# Recognizing a helical surface of ZapA with a nanobody

A helical protein surface that mixes hydrophobic side chains with amides, hydroxyls and charges poses a double problem: a binder must cover the nonpolar groups without stranding polar ones away from water. The target here is the Pseudomonas cell division protein ZapA, and the binder is a nanobody.

Target sequence: MTDRYERTEVVTILDHDYTLKAPPGGEQTLLEAAQMLQETLASTKRQFPTLVGDRLLVLTAMNLCSQLIEARQQVDSTVENLERTLEQR

Starting nanobody: QVQLQESGGGLVQPGGSLRLSCAASGRIPSNTFDSWFRQAPGKEREFVATAIWLTGFTFYADSVQGRFTVSRDNAKNTVYLQMNSLKPEDTAVYYCAIFTGPISGEPHSYWGQGTQVTVSS

Structure prediction before any mutation:
């Protein structure tokens, strides 16, 4: 019987389809995450054109992690600068 | 703008070791893939090794795993490839490359001119 809690989305990664489940209201976030993975995979493939399969996926994941860390550092720097500006009152 | 210059190549016997250097001039972006590629005569250029310096992650081609090590000296702005247990099939011109890889931006690639490594009796 149909599961009333679950929304499933089919996404294609490295020429394979994956059926992924999102909680109610989480479908757009799931699709955005899949798109981010696909875009990073394409960027990584341009840099390392001969990598395929698991090796390409691992390097893509590490590329994503590096970008997340970099974004976190930028947020921290922005918060620090804002705090300094407020102190100049 | 980054310019890369490899050095440290040469002739070495099978089982020997070499360390390649890749000196960078100019400003290196902080989130990069510091990479090594090689090209043997009559073959396409192939991936050898890369390091992501923000995380310390390193990644190697199967053919060199356990024998080669990528490292970096930030004070000297230099990337290294330590090559141990060298085999005749490692004979190639070795290229240093630095890539930037933002998710939503255009990647940039910077390449050196190459250094010859010859492994022969």
């Amino acid at each position: 019987m149909t599961d009333r809690y679950e929304r499933t989305e089919v996404v294609t990664i490295l020429d394979h389809d994956y059926t992924l489940k999102a909680p109610p209201g989480g479908e757009q976030t799931l699709l955005e995450a899949a798109q981010m993975l696909q875009e990073t995979l394409a960027s990584t493939k341009r840099q390392f054109p001969t990598l395929v399969g698991d090796r390409l996926l691992v390097l893509t994941a590490m590329n994503l992690c590096s970008q997340l860390i970099e974004a976190r550092q930028q947020v921290d720097s922005t918060v620090e600068n804002l705090e300094r500006t407020l102190e100049q009152r | 703008q980054v310019q890369l210059q490899e050095s440290g190549g040469g002739l070495v016997q099978p089982g020997g070791s070499l360390r390649l250097s890749c000196a960078a001039s100019g400003r290196i972006p902080s989130n990069t893939f510091d990479s090594w590629f090689r090209q043997a005569p009559g073959k396409e250029r192939e991936f050898v090794a890369t390091a992501i310096w923000l995380t310390g992650f390193t990644f190697y081609a199967d053919s060199v795993q356990g024998r080669f090590t990528v490292s970096r000296d930030n004070a000297k702005n230099t990337v290294y490839l330590q090559m141990n247990s060298l085999k005749p099939e490692d004979t190639a011109v070795y290229y240093c490359a630095i890539f930037t890889g933002p998710i939503s931006g255009e990647p940039h690639s910077y390449w050196g001119q190459g250094t010859q490594v010859t492994v022969s009796s």

All structures and outcomes here are computed predictions, and none is a measurement. Numbering is sequential along each chain and follows no antibody scheme. Substitutions are always in the nanobody, and each variant is compared with the parent sequence, the best design up to that point.

## P107S

Predicted binding is essentially unchanged by P107S. In CDR3, the proline rests against target Q47, whereas serine only grazes target S43, R46 and Q47. The proline contact appears dispensable, and the parent sequence stays.

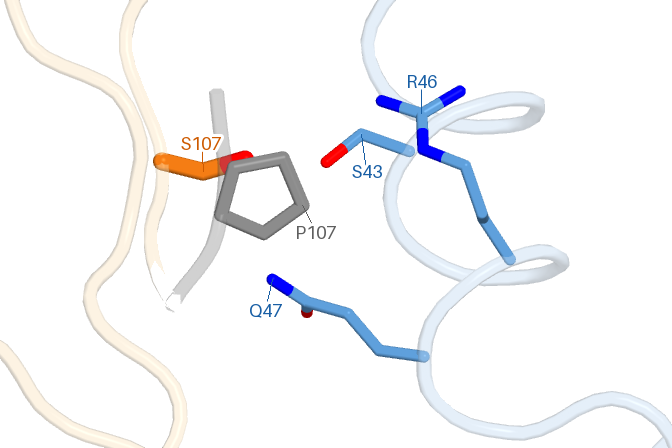
P107S near target S43, R46 and Q47, with the old side chain gray, the new one orange and target residues blue. Here and below, any dashes link polar atoms that lie close in one sampled model; only those that persist from model to model count as bonds in the text.

## L54I/T55R

L54I/T55R is computed to be unfavorable and is dropped. In the parent's CDR2, L54 lies across target S66, I69 and E70, and T55 meets target S66. The variant cannot be placed reliably on ZapA, so its contacts offer no explanation.

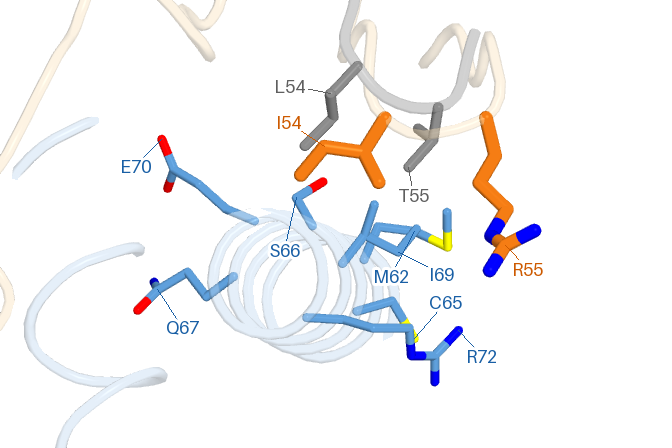
L54I/T55R laid onto the parent's pose, near target M62, S66, I69 and E70.

## T55I

T55I is predicted to stabilize the complex and enters the parent sequence. Both side chains touch target S66, while binder F57 gains contact with target L59. Isoleucine keeps threonine's branched shape but replaces the hydroxyl with a larger nonpolar group, which plausibly suits a position near target M62 and I69.

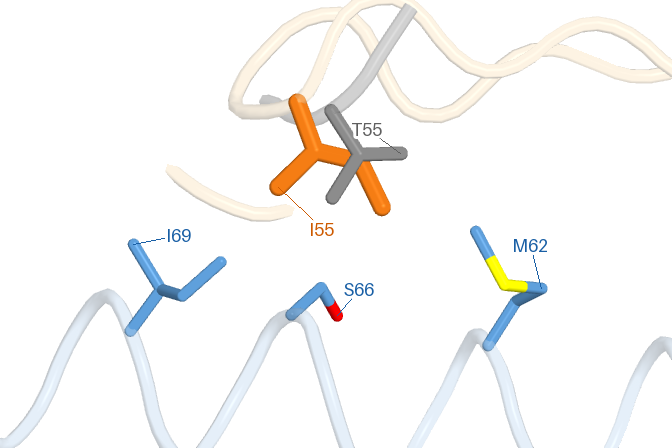
T55I beside target M62, S66 and I69.

## F33Q/I55F/S104Y

Predicted binding is much weaker with F33Q/I55F/S104Y, which is set aside. In the parent, F33 of CDR1 contacts target F48, L59 and N63, I55 meets target S66, and S104 of CDR3 has no steady partner. No dependable pose emerges, and the loss cannot be assigned to one substitution.

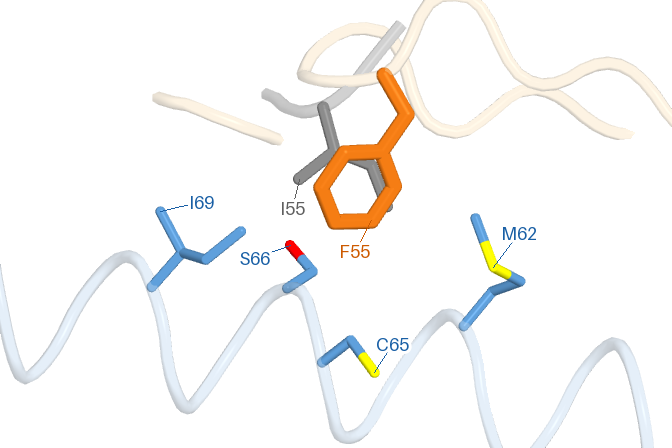
I55F with target M62, C65, S66 and I69.

## N31T

N31T is computed to be roughly neutral and is not kept. N31, in CDR1, hydrogen-bonds to target E70 and the backbone of target S66, while threonine makes no lasting contact. These bonds may be worth little more than bonds to water, or added packing on target I69 and L64 may compensate.

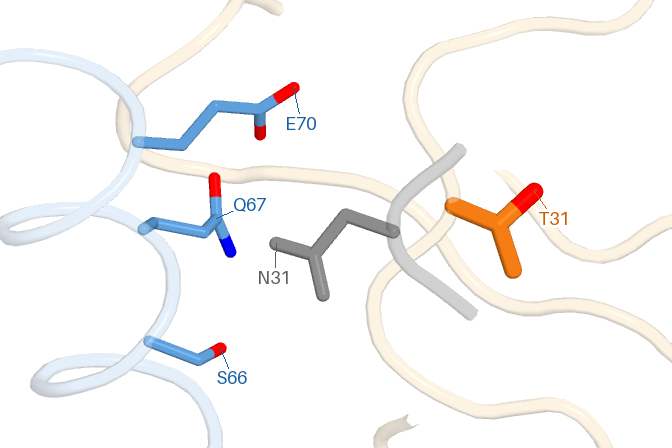
N31T near target S66, Q67 and E70.

## T50G/F57V/F99R

T50G/F57V/F99R is expected to hurt greatly and is discarded. The parent's T50 touches target F48, its F57 covers target L59 and M62, and its F99 lies against target Q47 and F48. The variant's placement is uncertain. Trimming two CDR2 side chains while putting a CDR3 charge beside a phenyl ring probably undermines the hydrophobic interface.

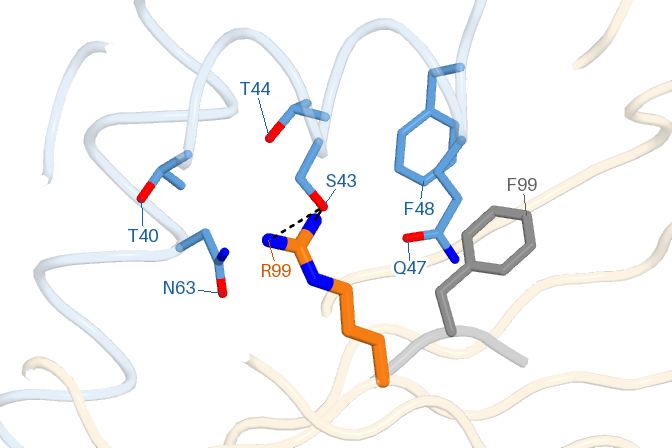
F99R among target residues including Q47, F48 and N63.

## F33Q

On its own, F33Q leaves predicted binding about the same, and the parent stands. Glutamine keeps the contact with target F48, gives up target L59 and hydrogen-bonds to target N63, perhaps an even trade. The large loss with F33Q/I55F/S104Y therefore seems to require at least one of the other two substitutions.

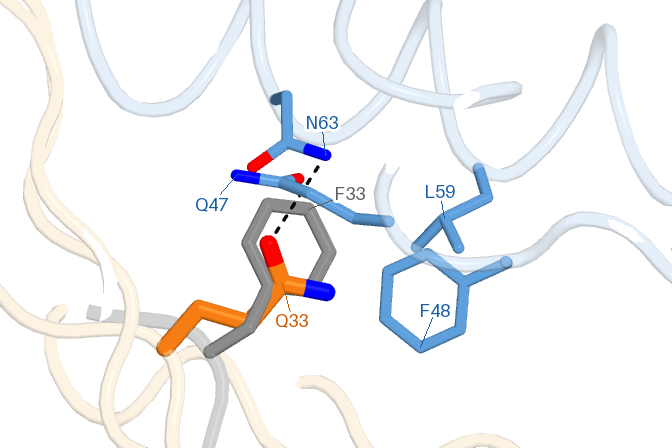
F33Q with target Q47, F48, L59 and N63.

## S35R/F99Y/T100N

S35R/F99Y/T100N is predicted to destabilize the complex severely and is dropped. In the parent, S35 skims target F48, F99 contacts target Q47 and F48, and the T100 backbone bonds to target Q47. Arginine may crowd target F48, but without a trustworthy pose this remains conjecture.

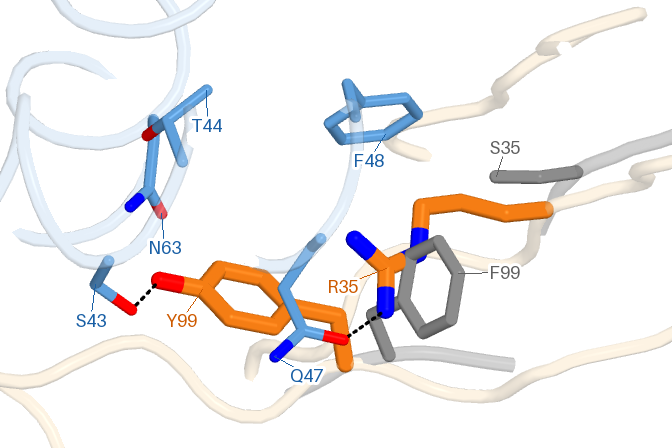
S35R and F99Y near target residues including Q47 and F48.

## N31R/I55V/P102L

Predicted binding is reduced by N31R/I55V/P102L, so the parent is retained. Arginine loses N31's hydrogen bonds, and binder S30 loses its bond to target E70. Valine still reaches target S66, and leucine, like the CDR3 proline it replaces, only brushes the surface. Since N31T sheds the N31 bonds harmlessly, their loss alone is an unlikely cause.

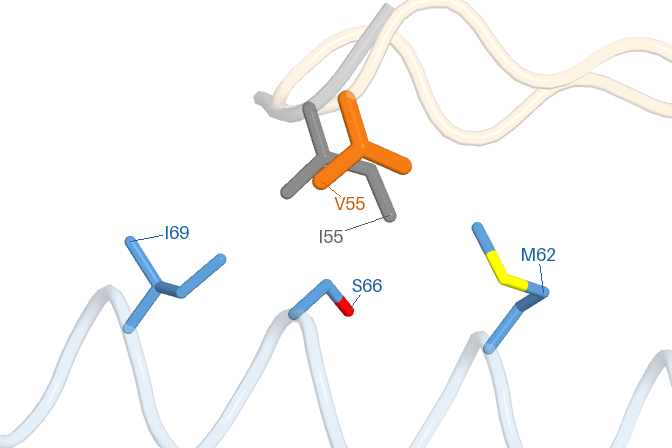
I55V beside target M62, S66 and I69.

## F33M/I103V

F33M/I103V is computed to be favorable, and both substitutions are carried forward. Methionine stays on target F48 and L59. In CDR3, valine preserves the backbone bond to target Q67 and recovers packing on target M36 and L64, seen in the starting design. Binder S35, I52 and I55 also gain contacts, suggesting that the smaller pair lets the surfaces settle together.

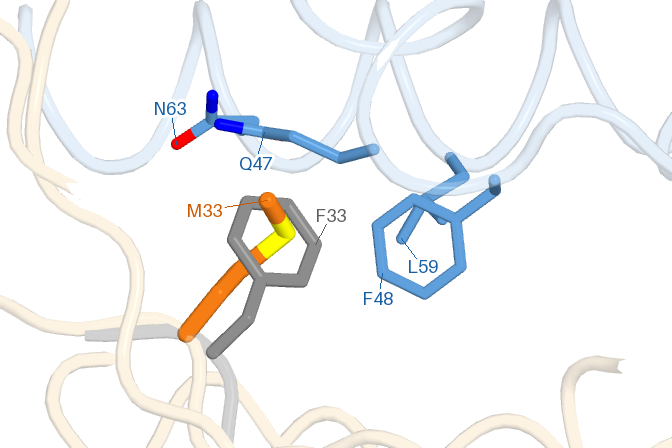
F33M with target Q47, F48, L59 and N63.

## M33N/F99L

M33N/F99L is expected to hurt and is not adopted. Asparagine hydrogen-bonds to target N63 but abandons methionine's packing on target F48 and L59, while leucine keeps F99's partners, target Q47 and F48. Uncovering the hydrophobic patch is a plausible cost, although neither substitution is tested alone.

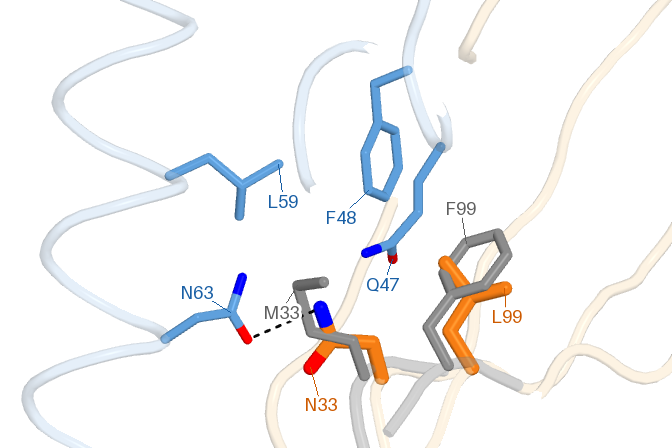
M33N/F99L with target Q47, F48, L59 and N63.

## L54R/F57V/P102N

Predicted binding is far weaker for L54R/F57V/P102N, which is discarded. Arginine forms a salt bridge with target E70 and a hydrogen bond to target Q73, and valine still touches target M62. However, proline's packing on target T40 and S43 fades, and binder F59 leaves target L51 and R55. The new polar bonds apparently cannot repay the lost packing.

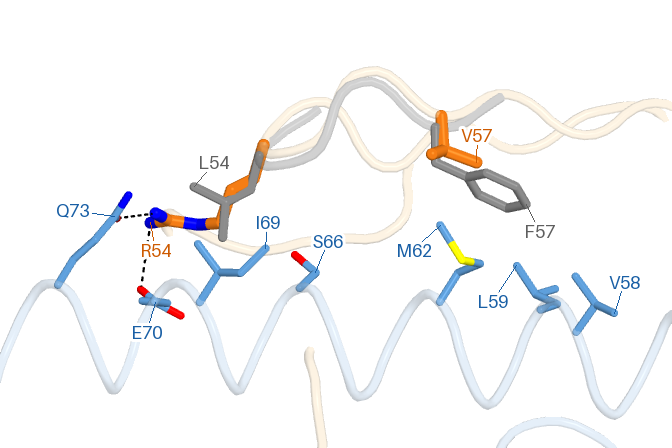
L54R and F57V near target residues including M62, E70 and Q73.

## P102S/V103N/G105N

P102S/V103N/G105N has little effect on predicted binding and is not kept. Valine's contacts with target M36, L64 and Q67 disappear, and position 105 remains free. The backbone of binder S102 bonds to target Q67 as that of binder G101 lets go, so this part of CDR3 seems able to adapt.

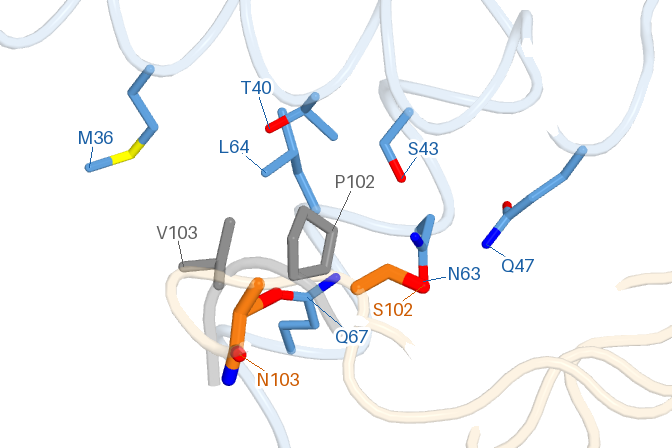
P102S and V103N near target residues including M36, L64 and Q67.

## N31I/F57Y

N31I/F57Y is predicted to destabilize the complex, and the parent stays. Isoleucine exchanges N31's hydrogen bonds for packing on target Q67 and E70, while tyrosine touches target L59 as well as M62. Elsewhere, binder M33 loses target F48 and binder F59 loses target L59, which may signal a poorer hydrophobic fit.

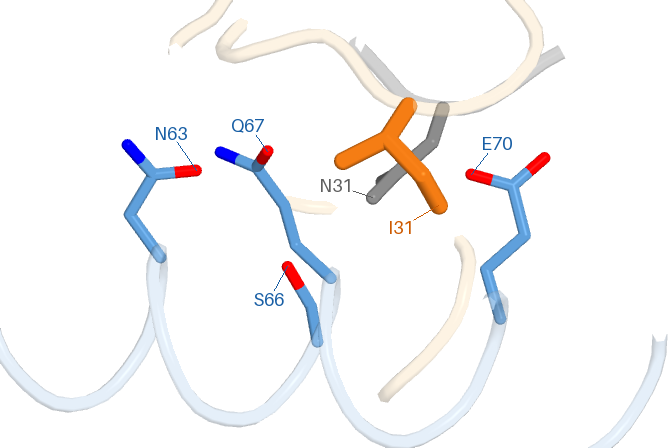
N31I beside target N63, S66, Q67 and E70.

## V103Q

V103Q is expected neither to help nor to hurt appreciably, and valine is retained. Glutamine rests on target Q67 but lacks valine's backbone bond and its contacts with target M36 and L64. Again, this small hydrophobic patch appears optional.

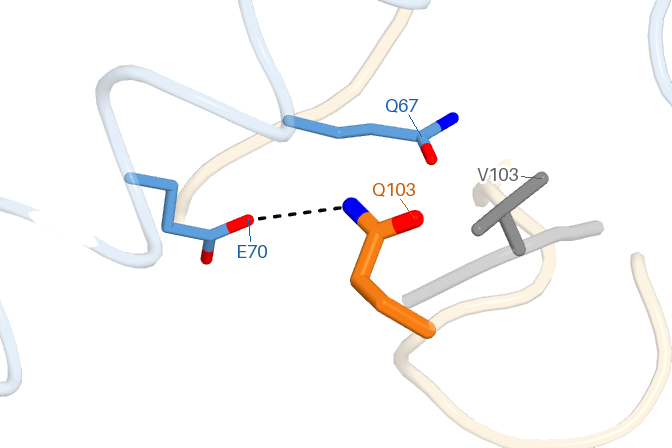
V103Q near target Q67 and E70, with the parent laid onto the new pose.

## F99I/G101V/H108K

Predicted binding is improved by F99I/G101V/H108K, which becomes the parent sequence. Isoleucine maintains the contacts with target Q47 and F48. Valine keeps glycine's backbone bonds to target N63 and Q67 and adds packing on target S43, while position 108 has no steady contact either way. Valine may fill space and stiffen CDR3, but its share of the gain is not isolated.

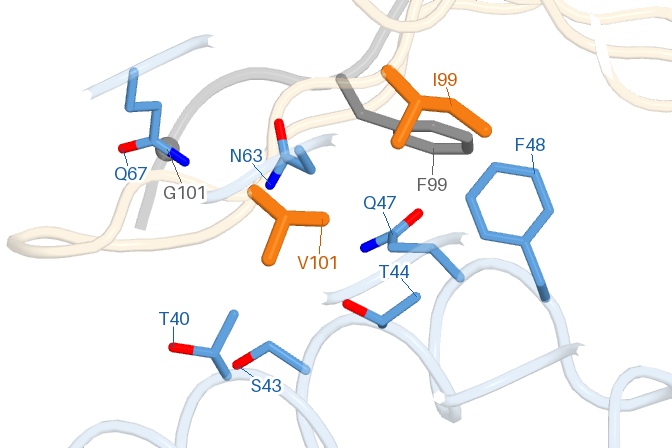
F99I and G101V among target residues including S43, Q47, F48 and N63.

## F57L/V101I

F57L/V101I is computed to be unfavorable and is dropped. Leucine still meets target M62. Isoleucine presses on target N63 and Q67 without valine's backbone bonds or its contact with target S43, and binder N31 loses target E70. The extra bulk may displace the loop, though removing the ring at 57 could also contribute.

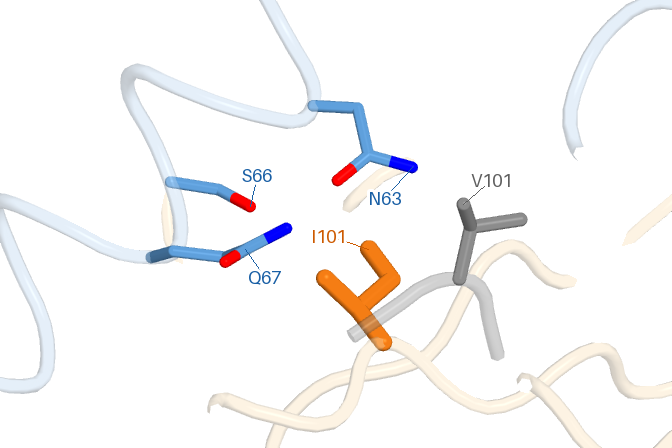
V101I near target N63, S66 and Q67, with the parent laid onto the new pose.

## M33F/V101G/V103L

With M33F/V101G/V103L, predicted binding is sharply reduced, and the parent is kept. Positions 33 and 103 retain their partners, but glycine loses the packing on target S43 and the backbone bonds to target N63 and Q67. Glycine makes those bonds in an earlier parent, so the damage probably depends on the surrounding side chains.

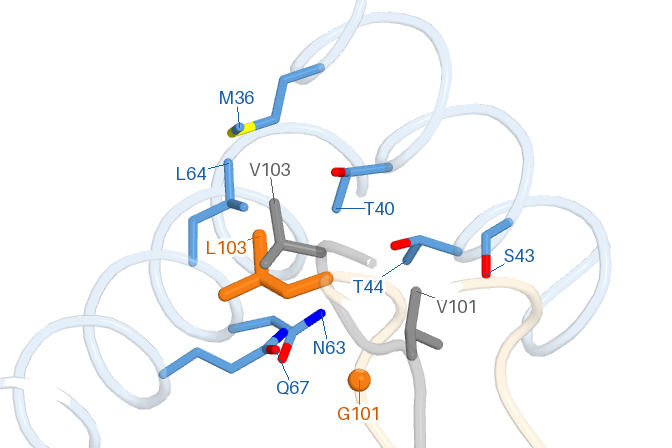
V101G and V103L near target residues including M36, S43, N63 and Q67.

## G105K

Predicted binding is about the same with G105K, which is not adopted. Neither glycine nor lysine engages ZapA steadily at this CDR3 position, and binder V103 loses its packing on target Q67 at no evident cost.

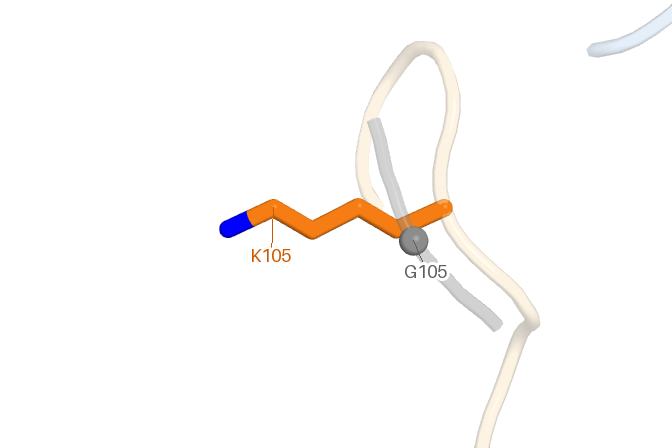
G105K, with no target residue close enough to be drawn.

## The resulting nanobody

The best design is F33M/T55I/F99I/G101V/I103V/H108K. Its predicted binding is much stronger than that of the starting nanobody, although the modelled interface carries only moderate confidence.

Final sequence: QVQLQESGGGLVQPGGSLRLSCAASGRIPSNTMDSWFRQAPGKEREFVATAIWLIGFTFYADSVQGRFTVSRDNAKNTVYLQMNSLKPEDTAVYYCAIITVPVSGEPKSYWGQGTQVTVSS

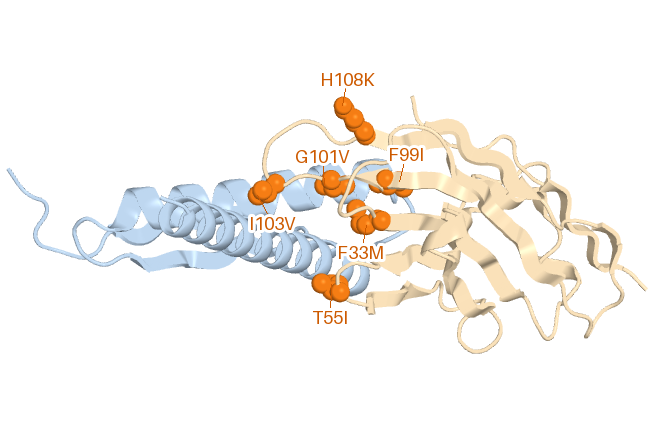
The final complex, with ZapA pale blue, the nanobody pale orange and side chains that differ from the start as orange spheres.

## What the predictions favor against ZapA

The predictions favor broad nonpolar cover over target F48, L51, L59 and M62. Binder M33, F37, F47 and I99 surround target F48, while binder T50, I52, I55, F57 and F59 extend the cover along the helix. Isoleucine at 55 is the only gain traced to a single substitution. Position 33 accepts side chains long enough to reach target F48, even glutamine. Phenylalanine is the safer choice at 57, since every variant replacing it fares worse, though always with other substitutions present.

Polar target residues are often met by the binder's backbone: V101 bonds to target N63 and Q67, V103 to target Q67, and Y60 to target R55. Binder D62 adds a salt bridge to target R55, whose value is untested. Compact, branched side chains at 99, 101 and 103 are favored in combination, while positions 31, 103, 105 and 107 each tolerate some polar replacement.

The predictions disfavor combinations that put arginine near target F48, strip nonpolar bulk from CDR2, or disturb the backbone bonds at binder position 101. A new salt bridge at the edge of this site should not be expected to make up for lost packing.